Designing a minibinder against TdcF

The starting design is a helical minibinder of 69 residues, modelled with its second and third helices, and the loop between them, lying against the bacterial reactive intermediate deaminase TdcF.

Target sequence: MAGDDAVAPGSSPGPVPVEVPSLAKPGGHYSHACTGGGWVFVSGQLPIAPDGTRRVDASFEDQAAQVLANVREALLAAGSGVDRLVQVRVYVDDIANWPAFDGLYRQWVGSSRPARAVIPTGPLHFGLKVEMEATALL

Starting design: VSEENLEAFLSMTNAERGVFVNRAVVEGGMFSLELFAAYDRLRRGDLSDEEKRELAEKIVAYLEENVLR

Backbone model:
């Protein structure tokens, strides 16, 4: 029987891209976050300020702070939060910077203890030093 | 807390507050669990006008004392 395609909006559980207007526009064909199946997936955030400035000349600590702030904004825009994190993956261009990242991360994550990986990658885009992606519950 | 700063903050959209807080915190170089708790609660949105103002006062006071100097 053709023609029975009246599906109510929101009855299909397809992926939902999340607009995050407090961050710079995505630099490519992706969303800052996407939701599906009760989950939020946050794209890797780079040290890019809301105005689009790539913070290449900032200290590692300032770059890390920018990444952590960006992940929080994406989670909040999705209706989630840092207290809902399940997993984070952190990409650093130089593993020697890990202790500095970890110090800021502990303050940022608070009492939450999501799964975590830290991966030394070599050069990241634009010469930036750190990137973080995240997965959370809605 | 400056009344000017508080009223400006209260008149912002969530996107504008996100830009403002992101820049202020990052440029100030400090993370605070108290700031984050107040900010996250304000952004979650299910608040009376009184609750929203109370949280905004805490956020602006923190920013004036620690970041907007």
């Amino acid at each position: 029987m053709a023609g029975d395609d009246a599906v109510a909006p929101g009855s299909s559980p397809g992926p939902v891209p999340v607009e995050v207007p407090s961050l710079a526009k995505p630099g490519g064909h992706y969303s800052h976050a996407c939701t599906g199946g009760g989950w939020v997936f946050v794209s890797g955030q780079l040290p890019i300020a809301p105005d689009g400035t790539r913070r290449v000349d900032a200290s590692f600590e300032d770059q890390a702070a920018q990444v952590l702030a960006n992940v929080r904004e994406a989670l909040l825009a999705a209706g989630s939060g840092v207290d809902r994190l399940v997993q984070v993956r952190v990409y650093v261009d130089d593993i020697a910077n890990w202790p500095a990242f970890d110090g800021l991360y502990r303050q940022w994550v608070g009492s939450s203890r999501p799964a975590r990986a830290v991966i030394p990658t070599g050069p990241l885009h634009f010469g930036l030093k750190v990137e973080m992606e995240a997965t959370a519950l809605l | 807390v400056s009344e000017e700063n508080l009223e400006a903050f209260l008149s912002m959209t969530n996107a504008e507050r996100g830009v403002f807080v992101n820049r202020a915190v990052v440029e100030g170089g400090m993370f605070s669990l108290e700031l984050f708790a107040a900010y996250d609660r304000l952004r979650r949105g299910d608040l009376s006008d009184e609750e929203k103002r109370e949280l905004a006062e805490k956020i602006v006071a923190y920013l004036e004392e620690n970041v907007l100097r």

All structures and binding outcomes described here are computed, not measured.

On the binder's second helix, Ala15 rests on target Pro21, Val19 on target Ser22 and Pro50, and Val26 on target Gln66, while Asn22 hydrogen-bonds to target Gln66 and Asn70. Binder Phe31 and Phe36 both meet target Trp108. Along the third helix, Tyr39, Asp40, Arg43 and Arg44 face a largely charged patch formed by target Arg72, Glu73, Leu76 and Asp83. Every replacement is in the binder, and each variant is made from and compared with the baseline, the best design so far.

Does the Asn14Pro, Gly18Ala and Phe31Ser variant hold on to the target more tightly?

Prediction: Seemingly not; its grip loosens greatly, and no reliable bound arrangement emerges. In the baseline, loop residue Phe31 lies against target Ala65, Leu68 and Trp108, a nonpolar surface that serine is probably too small and polar to cover. Asn14 has no lasting contact and Gly18 only grazes the target, but their replacements may also contribute.

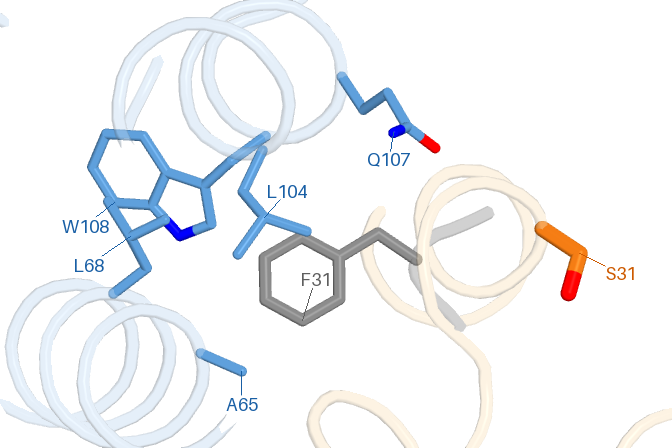
Phe31Ser is laid onto the baseline pose, with the old side chain gray, the new one orange, and target residues including Ala65, Leu68 and Trp108 blue. Only one of the repeated predictions is pictured each time, with dashes for its possible hydrogen bonds; the discussion ignores those that don't recur across predictions.

Do Gly18Ser and Tyr39Val compromise recognition of the target?

Prediction: Yes, recognition is severely compromised, and the binder cannot be placed with confidence. Tyr39 hydrogen-bonds to target Glu73 and leans on target Leu76. Valine has neither the hydroxyl nor the reach, and serine at position 18 may crowd target Ser22 and Glu73.

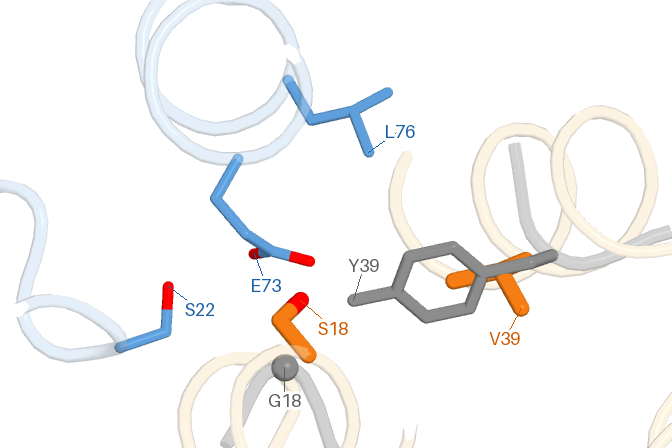
Tyr39Val and Gly18Ser are overlaid on the baseline pose beside target Ser22, Glu73 and Leu76.

What is the net effect on binding when the baseline receives Ala37Lys and Asn66Glu?

Prediction: A net gain in binding. These positions, in the third and fourth helices, make no steady contact with the target before or after, so contacts do not explain the gain. Both replacements enter the baseline.

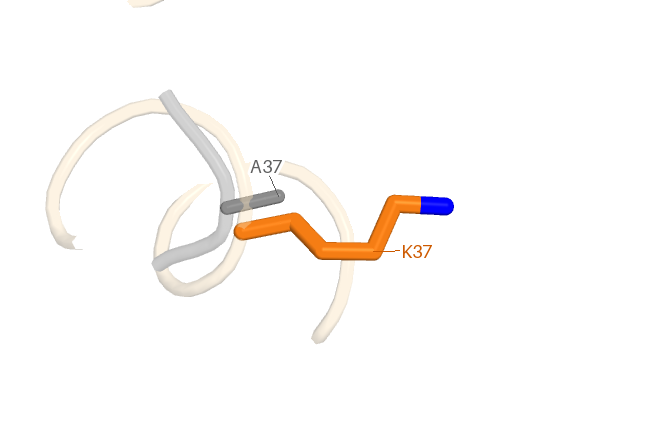
Ala37Lys is shown with no target residue close enough to draw.

Would the Val26Arg and Phe36Trp variant outcompete the baseline for the target?

Prediction: No, plausibly it would lose by a wide margin, and its placement is uncertain. Val26 sits against target Ala65 and Gln66, and Phe36 against target Arg72 and Trp108. Both new side chains are larger, so either may overfill a close fit.

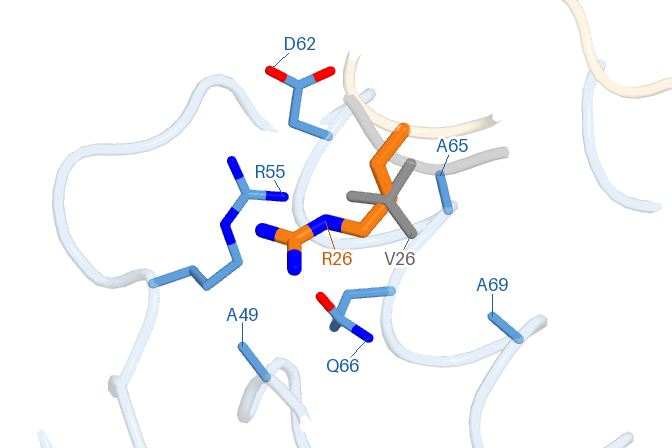
Val26Arg is overlaid on the baseline pose near target Arg55, Asp62, Ala65 and Gln66.

If Met30Val and Tyr62Lys were made, would binding to the target suffer?

Prediction: No, binding would actually improve. Neither position 30 in the loop nor position 62 in the fourth helix steadily touches the target in either form. Elsewhere, binder Arg44 gains packing against target Leu76 and Ser80, while Phe31 loses touch with target Leu68, suggesting an indirect adjustment of the fit. Both replacements are carried forward.

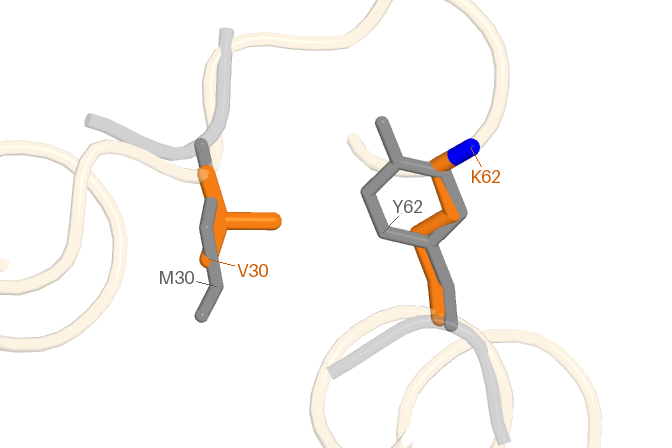
Met30Val and Tyr62Lys are shown with no target residue near enough to draw.

Does binding get worse or better with Leu33Ile, Phe36Ile and Arg44Glu?

Prediction: Much worse, most likely, with no dependable pose. Arg44 forms a salt bridge with target Asp83, which glutamate would be expected to repel. Leu33 touches target Gly110 and Phe36 meets target Arg72 and Trp108; isoleucine, branched close to the backbone, may fit these sites less well.

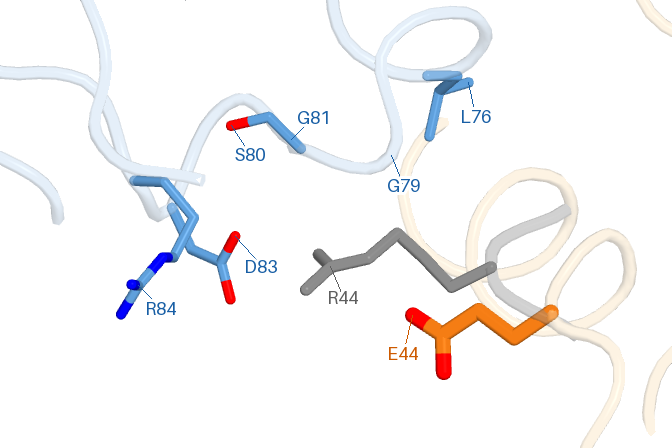
Arg44Glu is overlaid on the baseline pose near target Leu76, Ser80, Asp83 and Arg84.

Does the Phe20Ala, Leu35Phe and Leu63Ile variant hold on to the target more tightly?

Prediction: Seemingly yes. None of these helical positions has a lasting target contact before or after. Binder Arg44 is no longer close to the like charge of target Arg84, though it also gives up packing against target Leu76 and Ser80. Reduced repulsion or repacking within the binder might help, but the cause is unclear. All three replacements join the baseline.

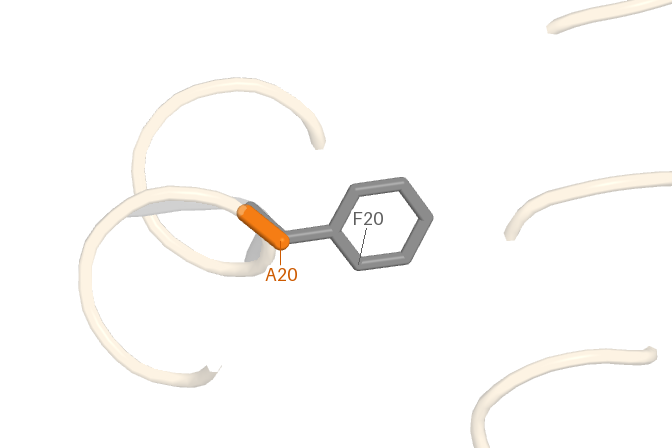
Phe20Ala is shown with no target residue within drawing range.

Do Gly18Tyr, Phe31Val and Arg43Ile compromise recognition of the target?

Prediction: Yes, recognition is badly compromised, and no convincing complex forms. Phe31 now spans target Ala65, Leu104, Gln107 and Trp108, probably more than valine can cover. Isoleucine cannot reproduce the salt bridge from Arg43 to target Glu73, and tyrosine adds bulk where glycine has no side chain.

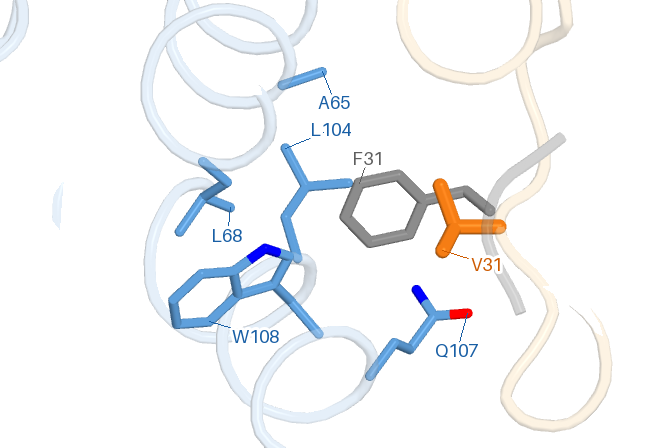
Phe31Val is overlaid on the baseline pose among target Ala65, Leu104, Gln107 and Trp108.

Would the Ala15Ile and Phe36Gln variant outcompete the baseline?

Prediction: No, plausibly it would lose heavily. Ile15 keeps alanine's contact with target Pro21. Gln36 stays against target Arg72 and Trp108 and adds hydrogen bonds to that arginine and the backbone of target Gln107. Binder Val25 and Val30 gain contacts too, but Val26 leaves target Gln66, and Phe31 leaves target Ala65 and Leu104. The new contacts apparently fail to repay the disturbed packing.

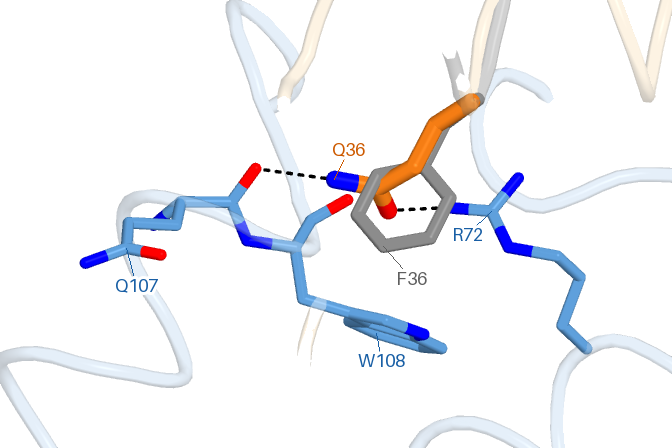
Phe36Gln is shown with target Arg72, Gln107 and Trp108.

If Asn22Met and Phe36Gln were made, would binding suffer?

Prediction: Yes, binding would suffer greatly. Met22 lies against target Pro50, Ala69, Asn70 and Glu73, but lacks asparagine's hydrogen bonds to target Gln66 and Asn70. Gln36 hydrogen-bonds to target Arg72 but loses target Trp108, and Phe31 slips off target Leu104 and Gln107. A nonpolar group at a polar site, and the reverse, could each be costly.

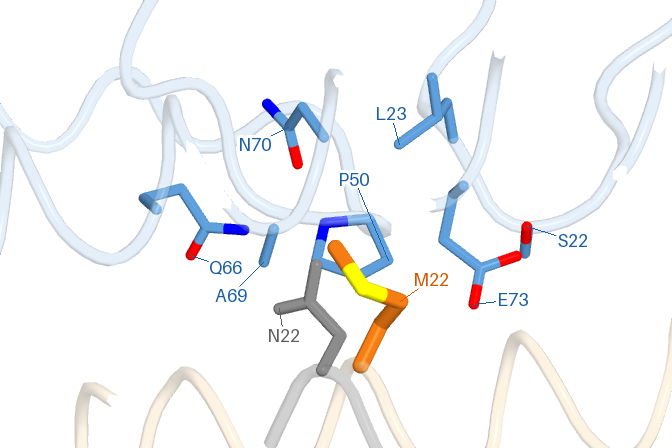
Asn22Met is shown with target Pro50, Gln66, Ala69, Asn70 and Glu73.

What is the net effect on binding when the baseline receives Val26Ala and Leu33Thr?

Prediction: A large net loss. Position 26 trades target Gln66 for target Ala49, and its backbone hydrogen-bonds to target Arg55. Position 33 trades target Gly110 for a hydrogen bond to the backbone of target Gln107. Although binder Asn22 and Val25 gain contacts, Val19 loses target Pro50 and Phe31 loses target Ala65 and Leu104, suggesting a shift into a poorer fit.

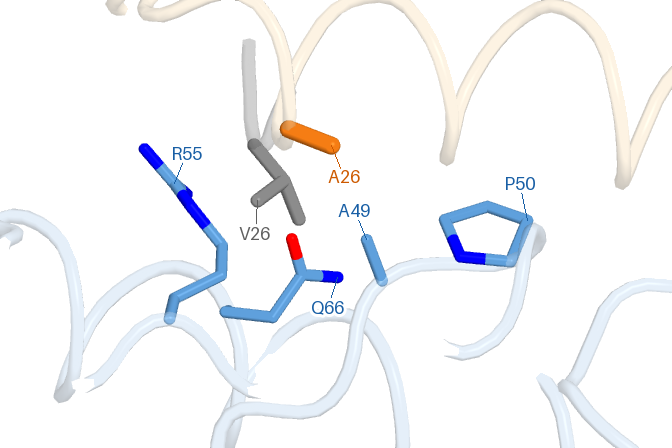
Val26Ala is shown near target Ala49, Arg55 and Gln66, with the baseline laid onto the variant's pose.

Does binding get worse or better with Tyr39Glu and Arg44Asp?

Prediction: Far worse, most likely, and the binder finds no clear position. Tyr39 hydrogen-bonds to target Glu73, and Arg44 pairs with target Asp83. Each replacement would set a negative charge opposite an acidic residue, probably turning attraction into repulsion.

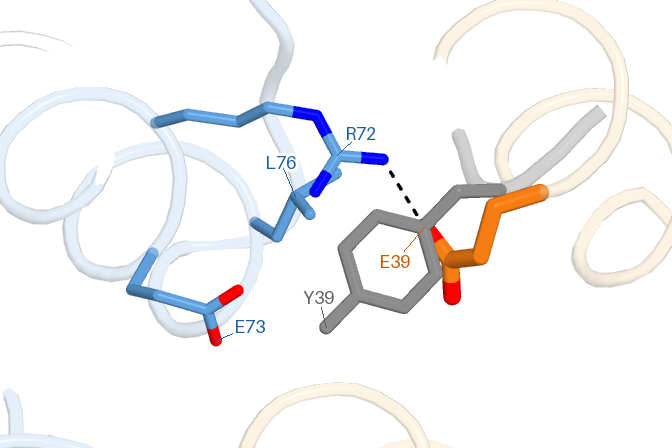
Tyr39Glu is shown with target Arg72, Glu73 and Leu76.

Does the Ala8Leu, Gly18Ala and Phe31Ser variant hold on more tightly?

Prediction: Seemingly not; its grip loosens sharply. Position 8 stays off the interface, and Ala18, like glycine, only brushes target Ser22 and Glu73. Ser31 retains just a faint touch on target Gln107, while binder Phe36 loses target Trp108 and Asn22 loses its hydrogen bond to target Asn70. The missing ring is the likeliest cause, though it is not tested alone.

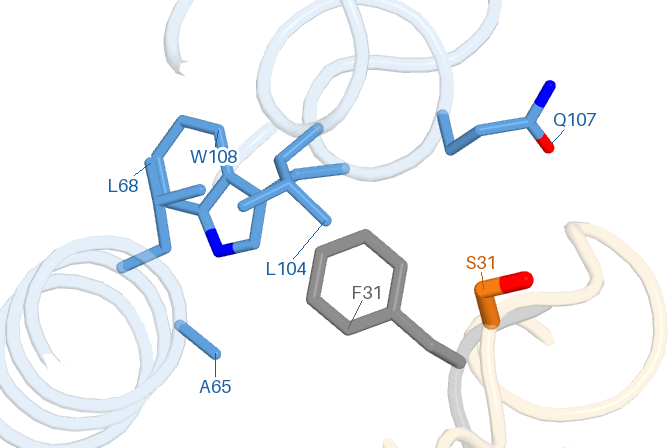
Phe31Ser is shown with target Ala65, Leu104, Gln107 and Trp108.

Do Val26Ala and Asp40Gly compromise recognition of the target?

Prediction: Yes, severely, leaving the pose unresolved. Alanine shortens the side chain that meets target Gln66. Glycine removes the carboxylate that forms a salt bridge with target Arg72, and its flexibility may also weaken the third helix.

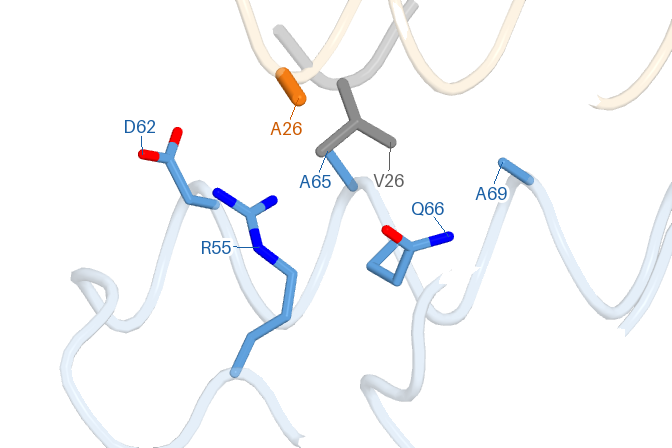
Val26Ala is overlaid on the baseline pose near target Ala65, Gln66 and Ala69.

What is the net effect on binding of Phe31Ser and Leu33Ser?

Prediction: A large net loss. Neither serine keeps a steady contact, so the packing of Phe31 around target Trp108 and of Leu33 against target Gly110 disappears. Binder Phe36 again loses target Trp108, which suggests that these neighboring nonpolar side chains help seat one another.

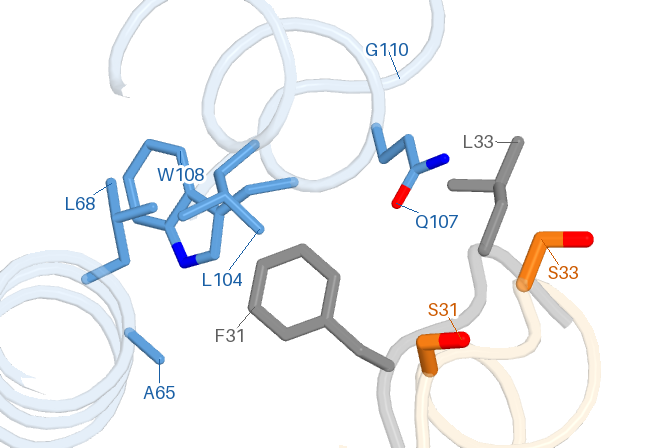
Phe31Ser and Leu33Ser are shown with target Ala65, Leu104, Trp108 and Gly110.

Would the Asp40Gly and Arg43Lys variant outcompete the baseline?

Prediction: No, plausibly it would fall far behind, with no trustworthy pose. Glycine again cannot pair with target Arg72. Lysine keeps the positive charge of Arg43 but may not match its fit against target Glu73 and Leu76; whether lysine alone is tolerated remains open.

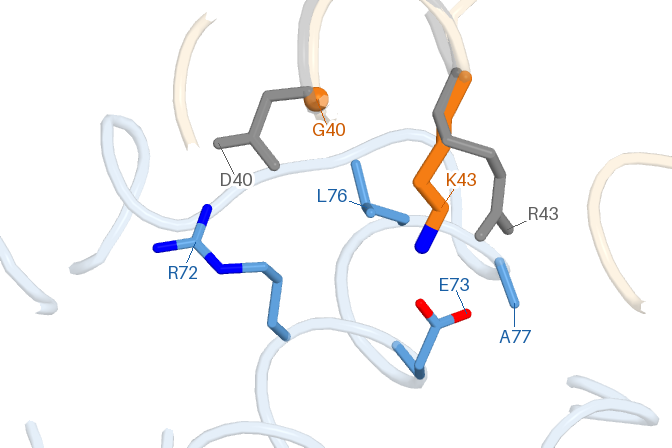
Arg43Lys and Asp40Gly are overlaid on the baseline pose near target Arg72, Glu73 and Leu76.

If Phe31Ser and Arg44Asp were made, would binding suffer?

Prediction: Yes, binding would suffer heavily, and the binder has no settled placement. The variant removes a ring from beside target Trp108 and reverses the charge facing target Asp83, plausibly weakening separate parts of the interface at once.

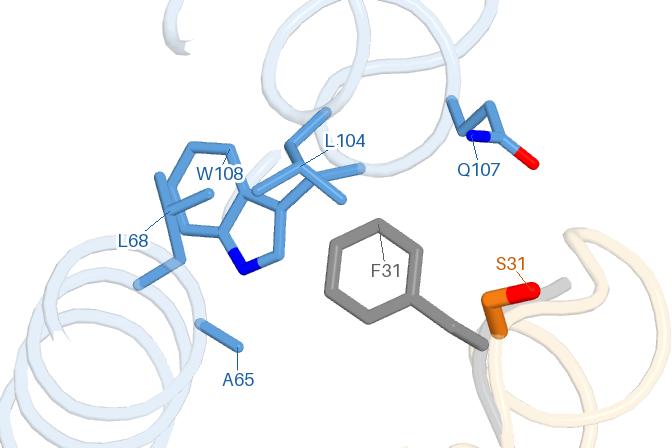
Phe31Ser is overlaid on the baseline pose near target Ala65, Leu104, Gln107 and Trp108.

Does binding get worse or better with Phe36Asp and Arg43Val?

Prediction: Much worse, most likely, without a reliable complex. Aspartate might in principle pair with target Arg72, but it lacks the flat surface that Phe36 offers target Trp108. Valine cannot form the salt bridge from Arg43 to target Glu73 and may fall short of target Leu76.

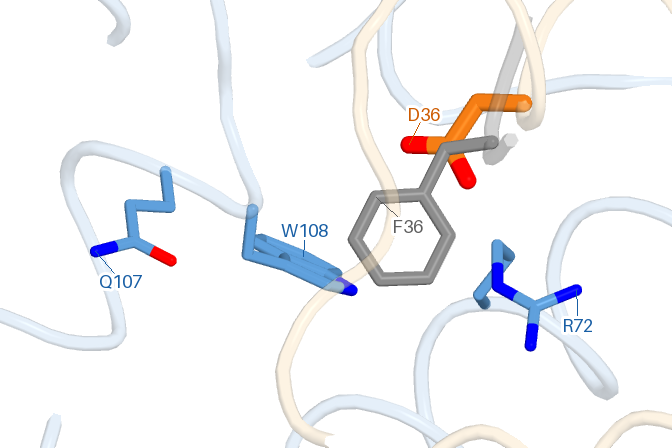
Phe36Asp is shown with target Arg72, Gln107 and Trp108.

Does the Val19Ala, Phe31Ser and Arg43Tyr variant hold on more tightly?

Prediction: Seemingly not; its grip loosens greatly and its pose is in doubt. Alanine offers less surface than Val19 to target Ser22 and Pro50, serine lacks the ring that meets target Trp108, and tyrosine brings no positive charge to target Glu73. Any of these could contribute.

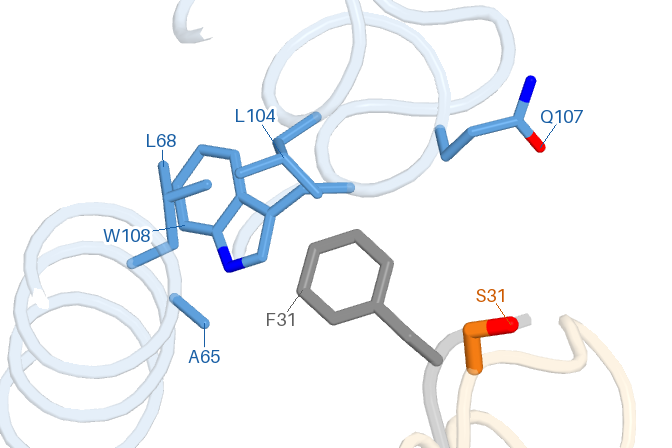
Phe31Ser is shown beside target Ala65, Leu68, Leu104, Gln107 and Trp108.

The best design overall carries Phe20Ala, Met30Val, Leu35Phe, Ala37Lys, Tyr62Lys, Leu63Ile and Asn66Glu. It is predicted to bind far better than the starting design, with a confidently modelled interface.

Final design: VSEENLEAFLSMTNAERGVAVNRAVVEGGVFSLEFFKAYDRLRRGDLSDEEKRELAEKIVAKIEEEVLR

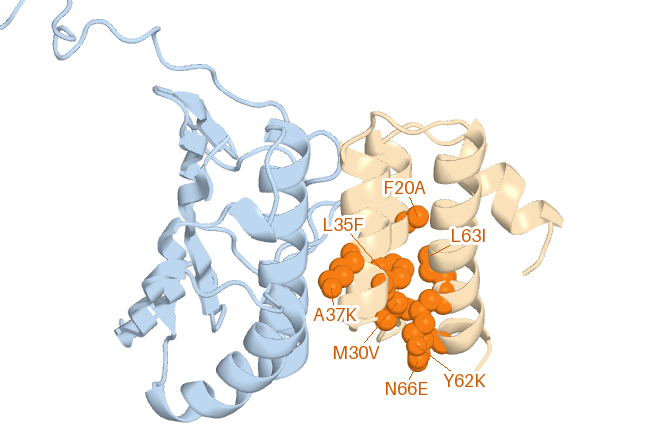
The whole final complex is shown with the target pale blue, the binder pale orange, and side chains that differ from the start as orange spheres.

The predictions favor keeping the original contact residues and varying positions outside the interface, where all the retained replacements lie. Because replacements always come in groups, each position's preference is an inference. Around target Trp108, the favored binder has phenylalanine at 31 and 36, with leucine nearby at 33. Its second helix offers compact nonpolar side chains at 15, 19 and 26, glycine at 18, and a hydrogen-bonding asparagine at 22. Its third helix complements the target's charges, with Asp40 for target Arg72, Tyr39 and Arg43 for target Glu73 and the adjoining Leu76, and Arg44 for target Asp83.

The predictions disfavor shrinking the contacting phenylalanines or making them polar, resizing Val26, removing salt bridges, and placing acidic side chains opposite target Glu73 or Asp83. They also disfavor gaining hydrogen bonds at the expense of the aromatic packing.